Researcher: The target is the bacterial XisI protein.

Target sequence: MDKLLKYKTLVKEVLASYARQGAVEPDSKEHLETQLLFDDTNLHYQVLRIGWQGIQNTFSVIFHIDIKDGKIWVQRNISDYDIIGDLEAKGIPKEDIVLAFYSPKMRPYTGYAEA

Starting nanobody, numbered sequentially along the chain: QVQLQESGGGLVMTGGSLRLSCAVSGRISSILPIAWFRQAPGKEREFVSGMYVAIGVTYSADSVKDRFTISRDKTKNTVYLQMNSLKPEDTAVYYCAALPVYRSLPSTDPEGYQYWGQGTQVTVSS

Co-folded model of the target and the binder:
């Protein structure tokens, strides 16, 4: 399998699996939805949480992942979910994962790729 | 792995001060956000103060923001909680905790924290 096709497939699988498990209960007073925004052309993948919790409007990017230069760039994860562990479990090596929310000076300490 | 060890707890009178220390060890420990939590008897753990070292931000619960200061000594890899003007309601076991490497933003939710110390008792007497 082509590496890019493999990584696109695995990233979408992990994000979609998260979105299914995070569905709001039907009898909840929360009016929140989880959306998947997948751009297979420009290789940008997001999970969003959007809606209302009472009078509070929510519009939040939970995950943002890019595929760039043959690697997975994790730009944002504001959840408690170890999405990186899931990517590794699917066979993506640490040298192909960049924790992009750390500055370049901090990345050598993460144990993942610097770029 | 990351290891955390608290020290500096004890008995202090109302209006007094204490400084808690959190010694942090492990390869990635220098980049992880570190926060202090506390738990009084019969209550849930609650957020006290945190430091997101990657962007140099500190944040504190409203109940302590004018009295408690979090700081870090990079050379000793130690995070401090300076507690001034202590009150009986500050009596609790104090824990330091670190967020996992995969979380991009700070959290005040204890369930988000992967690494925990053993805790140090702070008792504020009348």
């Amino acid at each position: 399998m082509d590496k890019l096709l493999k990584y696109k497939t695995l990233v979408k699988e992990v994000l979609a699996s998260y979105a299914r498990q995070g569905a709001v209960e039907p009898d909840s007073k929360e009016h929140l939805e989880t959306q998947l925004l997948f751009d297979d052309t420009n290789l940008h993948y997001q999970v969003l949480r959007i809606g209302w919790q009472g009078i509070q409007n929510t519009f939040s990017v939970i995950f943002h992942i890019d595929i760039k230069d043959g690697k997975i760039w994790v730009q944002r994860n504001i959840s408690d979910y170890d999405i990186i562990g899931d990517l590794e479990a699917k066979g993506i090596p640490k040298e192909d994962i960049v924790l992009a929310f750390y500055s370049p000076k901090m990345r050598p300490y993460t144990g993942y790729a610097e770029a | 792995q990351v290891q955390l060890q608290e020290s500096g707890g004890g008995l202090v009178m109302t209006g007094g001060s204490l400084r808690l220390s959190c010694a942090v060890s492990g390869r990635i420990s220098s980049i992880l956000p570190i926060a202090w939590f506390r738990q009084a008897p019969g209550k849930e753990r609650e957020f006290v103060s945190g430091m997101y070292v990657a962007i140099g931000v500190t944040y504190s619960a409203d109940s302590v923001k004018d009295r408690f200061t979090i700081s870090r000594d990079k050379t000793k890899n130690t995070v401090y909680l300076q507690m001034n003007s202590l009150k009986p309601e500050d009596t609790a076991v104090y824990y330091c905790a670190a967020l996992p490497v995969y979380r991009s933003l700070p959290s005040t939710d204890p369930e988000g924290y992967q690494y925990w110390g053993q805790g140090t008792q702070v008792t504020v007497s009348s």

Modeller: Every structure and binding outcome here is a computer prediction rather than a measurement.

Researcher: The first variant is P100→F/R103→I, both in CDR3. The binder's P100 only grazes target Y102, while R103 forms a salt bridge with target D80 and a hydrogen bond to the backbone of I78. What happens?

Modeller: Predicted binding is weaker, and the model cannot place the nanobody with confidence. Isoleucine can make neither of arginine's polar interactions, which may explain it, though the bulky phenylalanine could share the blame. The starting design remains the current lead.

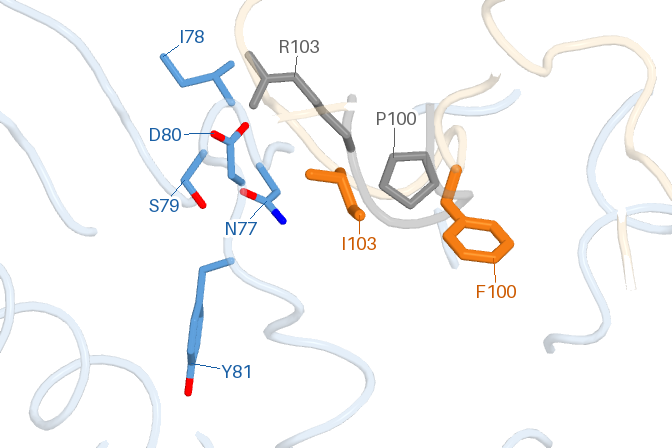
P100→F/R103→I is laid onto the earlier pose near target N77 to Y81, with old side chains gray, new ones orange and target residues blue. The close-ups each come from a single predicted structure, whose polar contacts are dashed; only those that persist from model to model count as bonds in the text.

Researcher: What about L32→F/Q114→L? In CDR1, L32 just brushes target Y102, and Q114 in CDR3 has no lasting contact.

Modeller: The modelled interface improves, making this the current lead. F32 packs against target Y102 and M106, and L114 lightly touches target D80. Nearby, binder Y52 and I55 reach target M106 and Y109 respectively, while binder I28 leaves T110 and I31 leaves M106. A larger ring plausibly suits this hydrophobic patch, but the two edits cannot be credited separately.

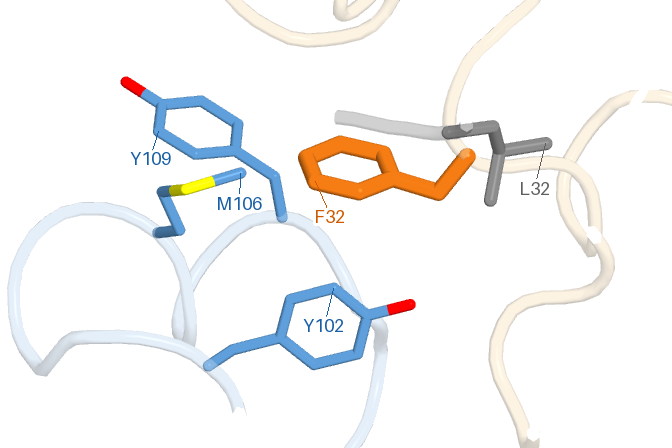
L32→F is shown with target Y102, M106 and Y109.

Researcher: Next is Y102→M in the binder's CDR3. This tyrosine lies against target Y81, D82 and I84, and its backbone hydrogen-bonds to N77.

Modeller: Predicted binding is far weaker, with no reliable pose. Methionine keeps the same backbone groups, so the loss probably comes from replacing a broad, rigid ring with a flexible chain.

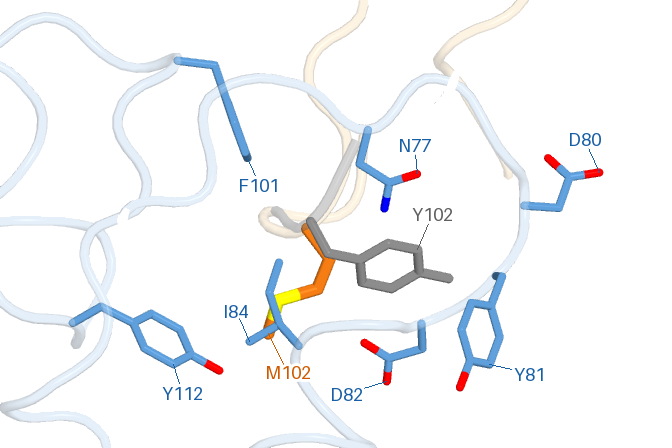
Binder Y102→M is shown with target residues including N77, Y81, D82 and I84.

Researcher: And F32→Y/Y52→H? F32 rests on target Y102 and M106, and Y52, in CDR2, also rests on M106.

Modeller: The modelled interface deteriorates sharply, and the docking becomes uncertain. Both edits add polarity around a greasy methionine, which may be costly, but either could be responsible.

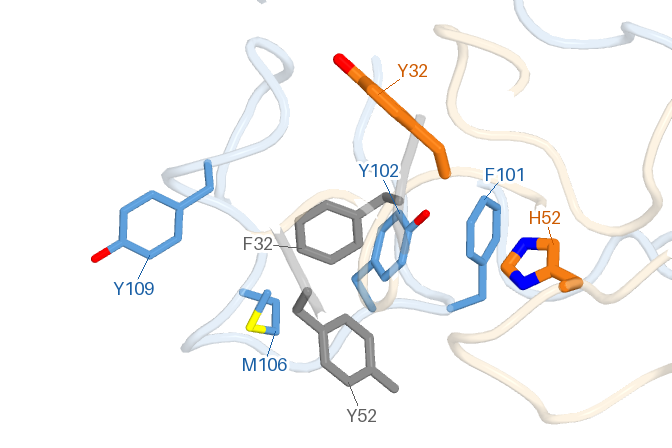
F32→Y/Y52→H is shown with target F101, Y102, M106 and Y109.

Researcher: How does Y52→Q/Y102→R fare? These binder tyrosines cover target M106 and the Y81, D82 and I84 patch, respectively.

Modeller: The pair is predicted to diminish binding greatly, leaving no trustworthy pose. Arginine might seem a match for the target's aspartates, but losing aromatic packing at both sites probably outweighs any attraction.

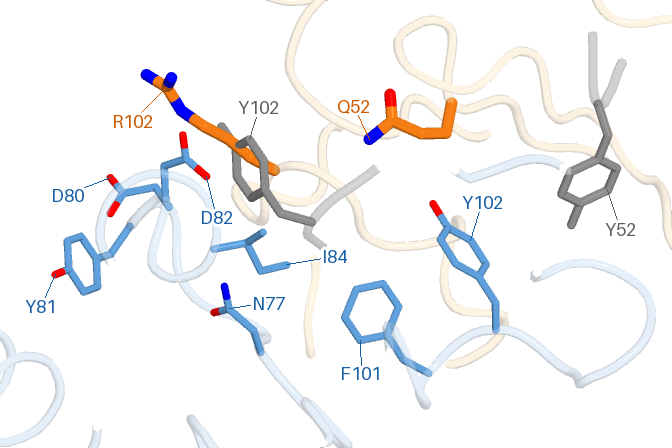
Y52→Q/Y102→R is shown with target residues including D80, Y81, D82 and I84.

Researcher: Then comes R103→L/L105→I. In the current lead, R103 hydrogen-bonds to the backbone of target I78 and S79 and leans on S79, while L105 touches target I78.

Modeller: Predicted binding is weaker, and the placement is unresolved. Leucine's side chain cannot donate those hydrogen bonds, though this pair alone doesn't show which edit matters.

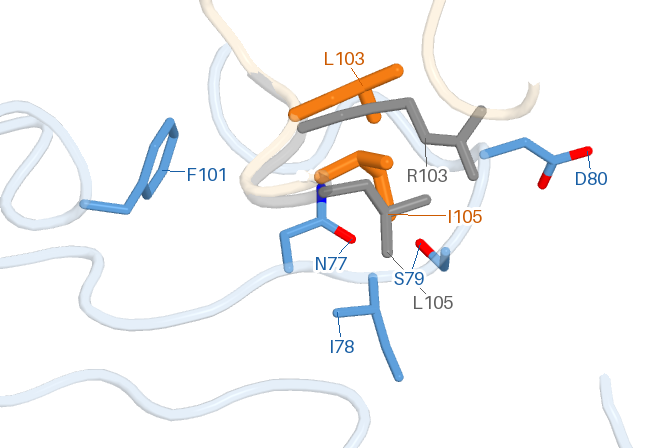
R103→L/L105→I is shown with target N77 to D80 and F101.

Researcher: What about R103→L alone, replacing the same arginine beside target I78 and S79?

Modeller: Binding is predicted to fall steeply, again without a dependable pose. That edit is therefore enough to do the damage, and a hydrophobic side chain seems ill suited to this polar stretch of the target. The contacts don't explain why adding L105→I softens the loss.

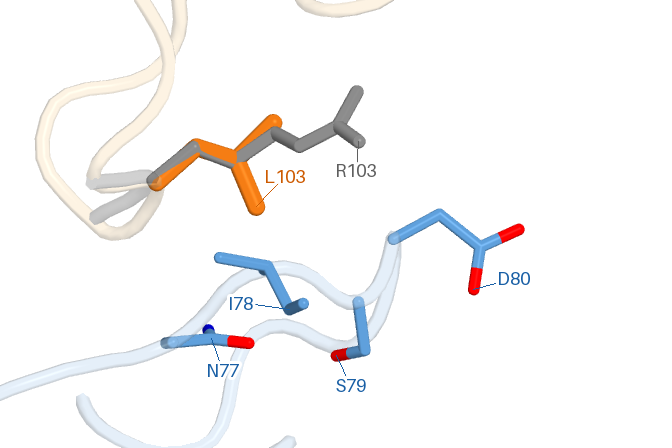
R103→L is shown with target N77, I78, S79 and D80.

Researcher: Now P33→V/S104→P. P33 in CDR1 makes no steady contact. S104 touches target R76, N77 and F101, and hydrogen-bonds to N77's backbone.

Modeller: Predicted binding is stronger, and this becomes the current lead. V33 stays off the target, and P104 keeps only the contact with F101. Binder R103 loses its hydrogen bonds to the target backbone, and binder V101 stops packing against target Y102. However, F32 gains target T110, and binder Y52 and V57 gain target Y109. Proline may stiffen CDR3 in a useful shape, or valine may let CDR1 settle differently.

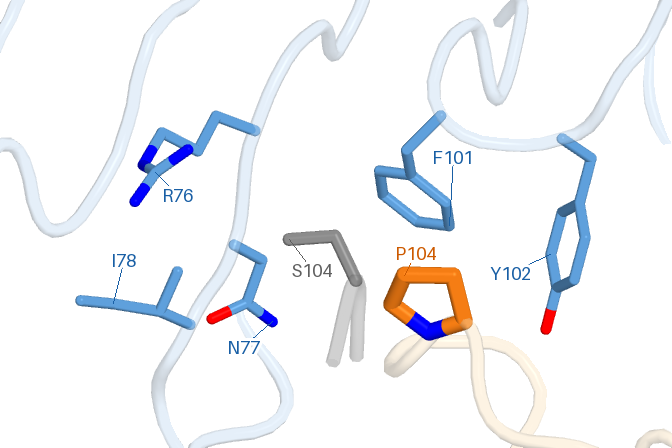
S104→P is shown with target R76, N77, I78, F101 and Y102.

Researcher: What does Y102→Q do? The binder's ring now spans target D80, Y81, D82 and I84, with its backbone still bonded to N77.

Modeller: The modelled interface deteriorates badly, and no convincing pose emerges. Glutamine offers hydrogen bonding but no ring, which again suggests that this site needs a broad, flat surface.

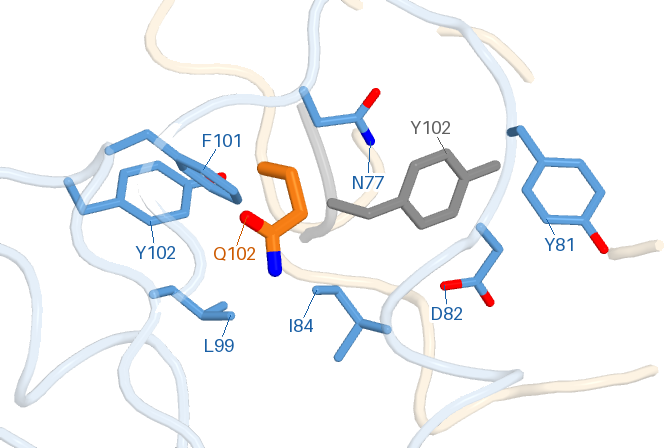
Binder Y102→Q is laid onto the earlier pose near target N77, Y81, D82 and I84.

Researcher: Suppose F32→L restores the original leucine. F32 currently contacts target Y102, Y109 and T110.

Modeller: Predicted binding is essentially unchanged. Leucine keeps target Y102 and T110 but not Y109, so in this setting a sizeable hydrophobic side chain appears sufficient. The current lead retains F32.

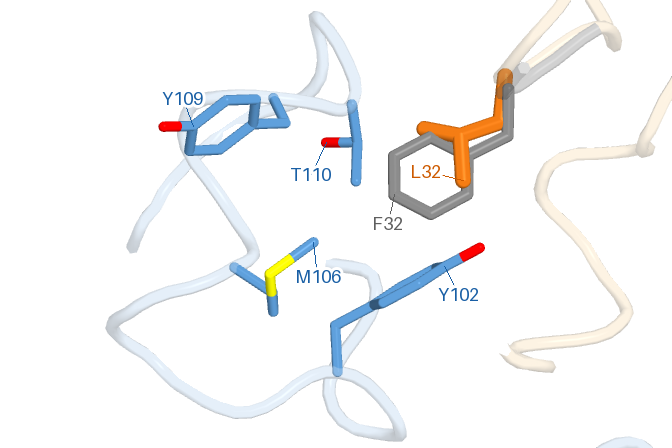
F32→L is shown with target Y102, M106, Y109 and T110.

Researcher: And F32→L/Y102→H? That replaces the same phenylalanine along with the binder tyrosine that touches target N77, D80 to D82 and I84.

Modeller: This variant is predicted to diminish binding. L32 sits as before. H102 packs along target D80 to D82 and hydrogen-bonds to D80's backbone, but loses I84 and the bond to N77. Binder V101 also leaves target T110. Since F32→L alone is neutral, histidine is the likely cause: its smaller ring seems to preserve a pose without filling the site.

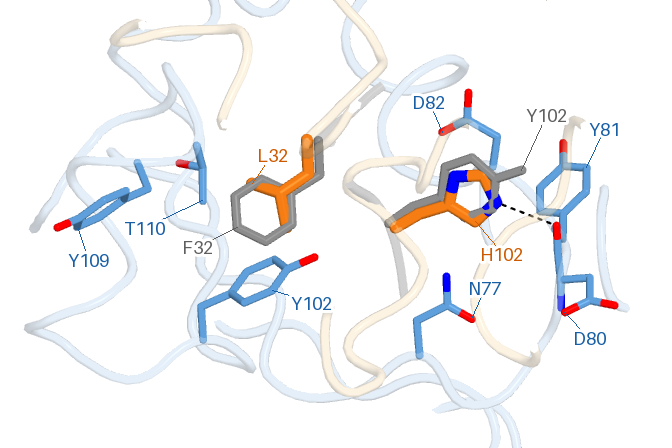
F32→L/Y102→H is shown with target N77, D80 to D82, Y102, Y109 and T110.

Researcher: Next is L105→G in CDR3, where the leucine no longer has a steady contact with the target.

Modeller: Predicted binding is much stronger, and the variant takes over as the current lead. Glycine makes no steady contact either, while binder R103 shifts its packing from target D80 to N77. That small change hardly explains the gain. Glycine may allow a more favorable turn beside P104, or simply remove an exposed hydrophobic side chain.

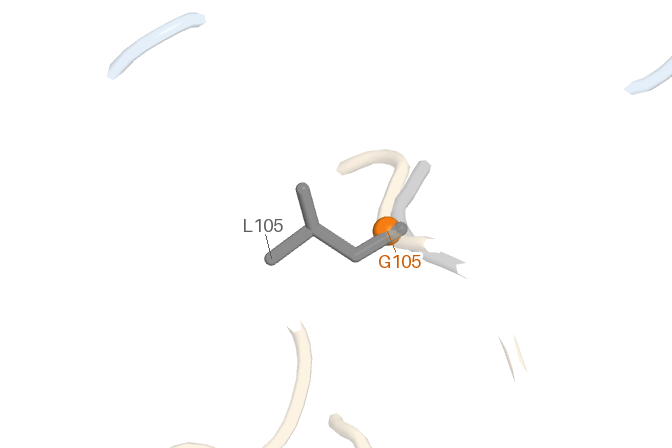
L105→G is shown with no target residue close enough to draw.

Researcher: What about I55→G in CDR2? The isoleucine sits against target Y109.

Modeller: The modelled interface deteriorates. Glycine loses that contact, and binder V101 loses both its backbone hydrogen bond to target Y102 and its packing on T110. The isoleucine probably helps seat the nanobody as a whole.

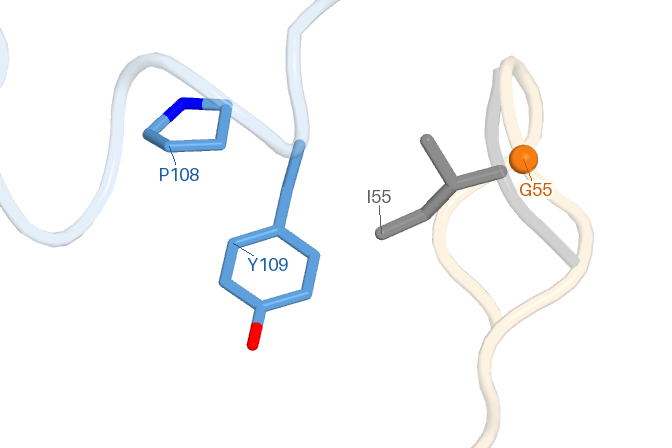
I55→G is shown with target P108 and Y109.

Researcher: How about G112→S, at a CDR3 position with no regular target contact?

Modeller: Here predicted binding is weaker. Serine also stays clear of the target, while binder P104 gains target Y102 and R103 loses N77. The cause is unclear, though the loop may need backbone angles that glycine adopts more easily.

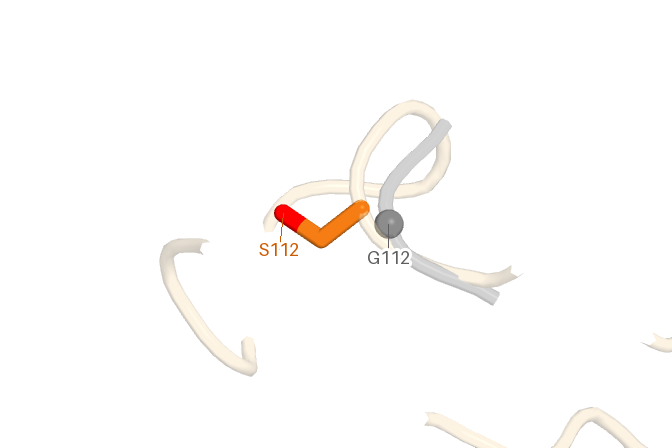
G112→S is shown with no target residue within drawing range.

Researcher: Then F32→E, replacing the ring that lies on target Y102, Y109 and T110?

Modeller: It is predicted to diminish binding severely, and the model finds no secure placement. Burying a negative charge in this largely hydrophobic patch is probably expensive, whereas leucine is tolerated.

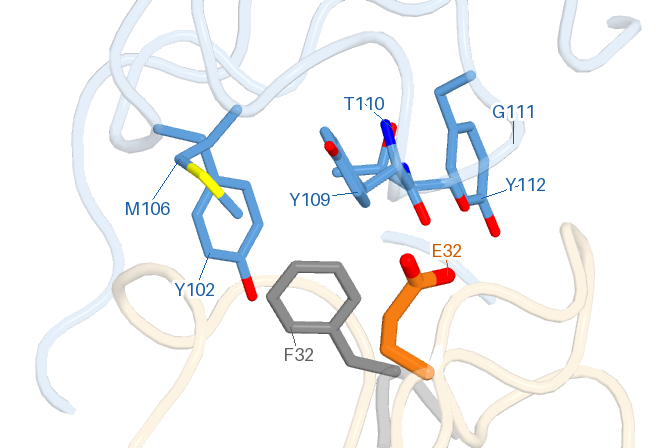
F32→E is laid onto the earlier pose near target Y102, M106, Y109 and T110.

Researcher: What happens with L114→I? The leucine now packs against target D80.

Modeller: The modelled interface deteriorates. Isoleucine still touches D80, and binder R103 even gains a backbone hydrogen bond to target Y102, so the contacts don't account for the loss. Branching nearer the backbone might disturb the base of CDR3.

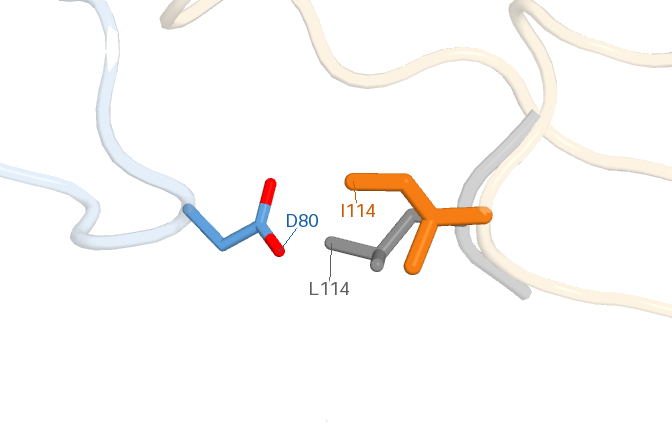
L114→I is shown with target D80.

Researcher: And P104→V, where the proline rests on target F101?

Modeller: Predicted binding is far weaker. Valine keeps F101, binder R27 gains a salt bridge with target D86, and binder V101 reaches target L99, while R103 loses N77. With the local contact preserved, proline's value probably lies in the shape it imposes on the loop.

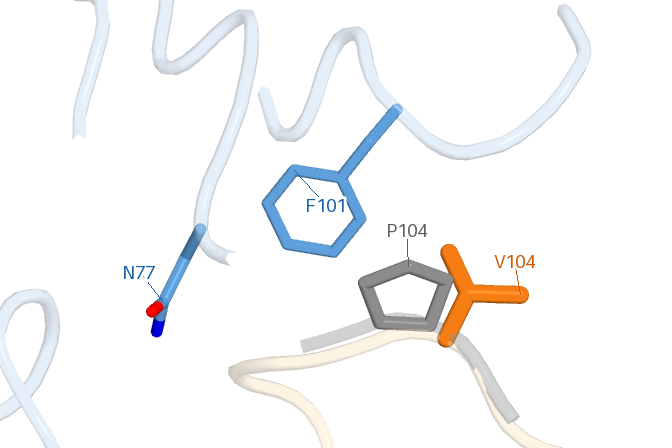
P104→V is shown with target N77 and F101.

Researcher: What about I34→V/V57→T? I34 in CDR1 has no stable target contact, and V57 in CDR2 touches target Y109.

Modeller: The pair is predicted to diminish binding. V34 stays away from the target and T57 still touches Y109. Binder R103 gains a backbone hydrogen bond to target Y102, but V101 loses T110. Threonine's hydroxyl may suit the aromatic surface less well, or the smaller valine may loosen the nanobody's own packing.

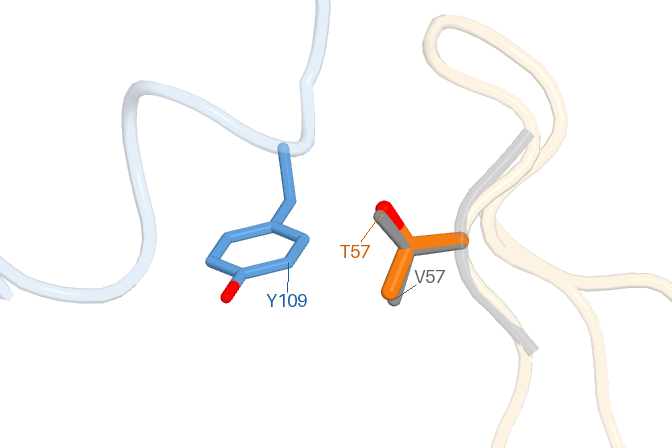
V57→T is shown with target Y109.

Researcher: Which design is best overall?

Modeller: The current lead, carrying L32→F/P33→V/S104→P/L105→G/Q114→L. Its predicted binding is far stronger than the starting design's, and its interface is modelled with confidence.

Final sequence: QVQLQESGGGLVMTGGSLRLSCAVSGRISSIFVIAWFRQAPGKEREFVSGMYVAIGVTYSADSVKDRFTISRDKTKNTVYLQMNSLKPEDTAVYYCAALPVYRPGPSTDPEGYLYWGQGTQVTVSS

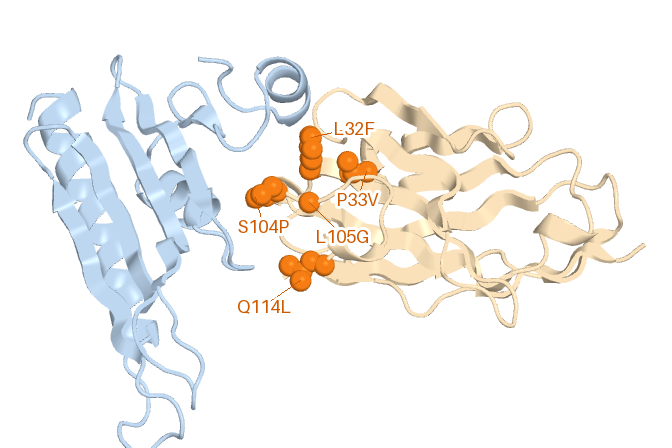
The whole final complex is shown with the target pale blue, the binder pale orange and the side chains that differ from the start as orange spheres.

Researcher: So what does this target want from a binder?

Modeller: The predictions favor covering two patches. Target Y102, M106, Y109 and T110 suit hydrophobic packing, supplied by phenylalanine or leucine at binder 32, with Y52, I55 and V57 gathered around Y109. The patch formed by target N77, D80 to D82 and I84 favors tyrosine at binder 102. Beside it, arginine at 103 forms a salt bridge with D80, and leucine at 114 packs against that aspartate.

They also favor a particular CDR3 shape, with V101's backbone bonded to target Y102, proline at 104 against target F101, and glycines at 105 and 112. They argue against a negative charge at binder 32, stripping the side chain from 55, a smaller or non-aromatic residue at 102, a hydrophobic one at 103, and branching near the backbone at 104 or 114.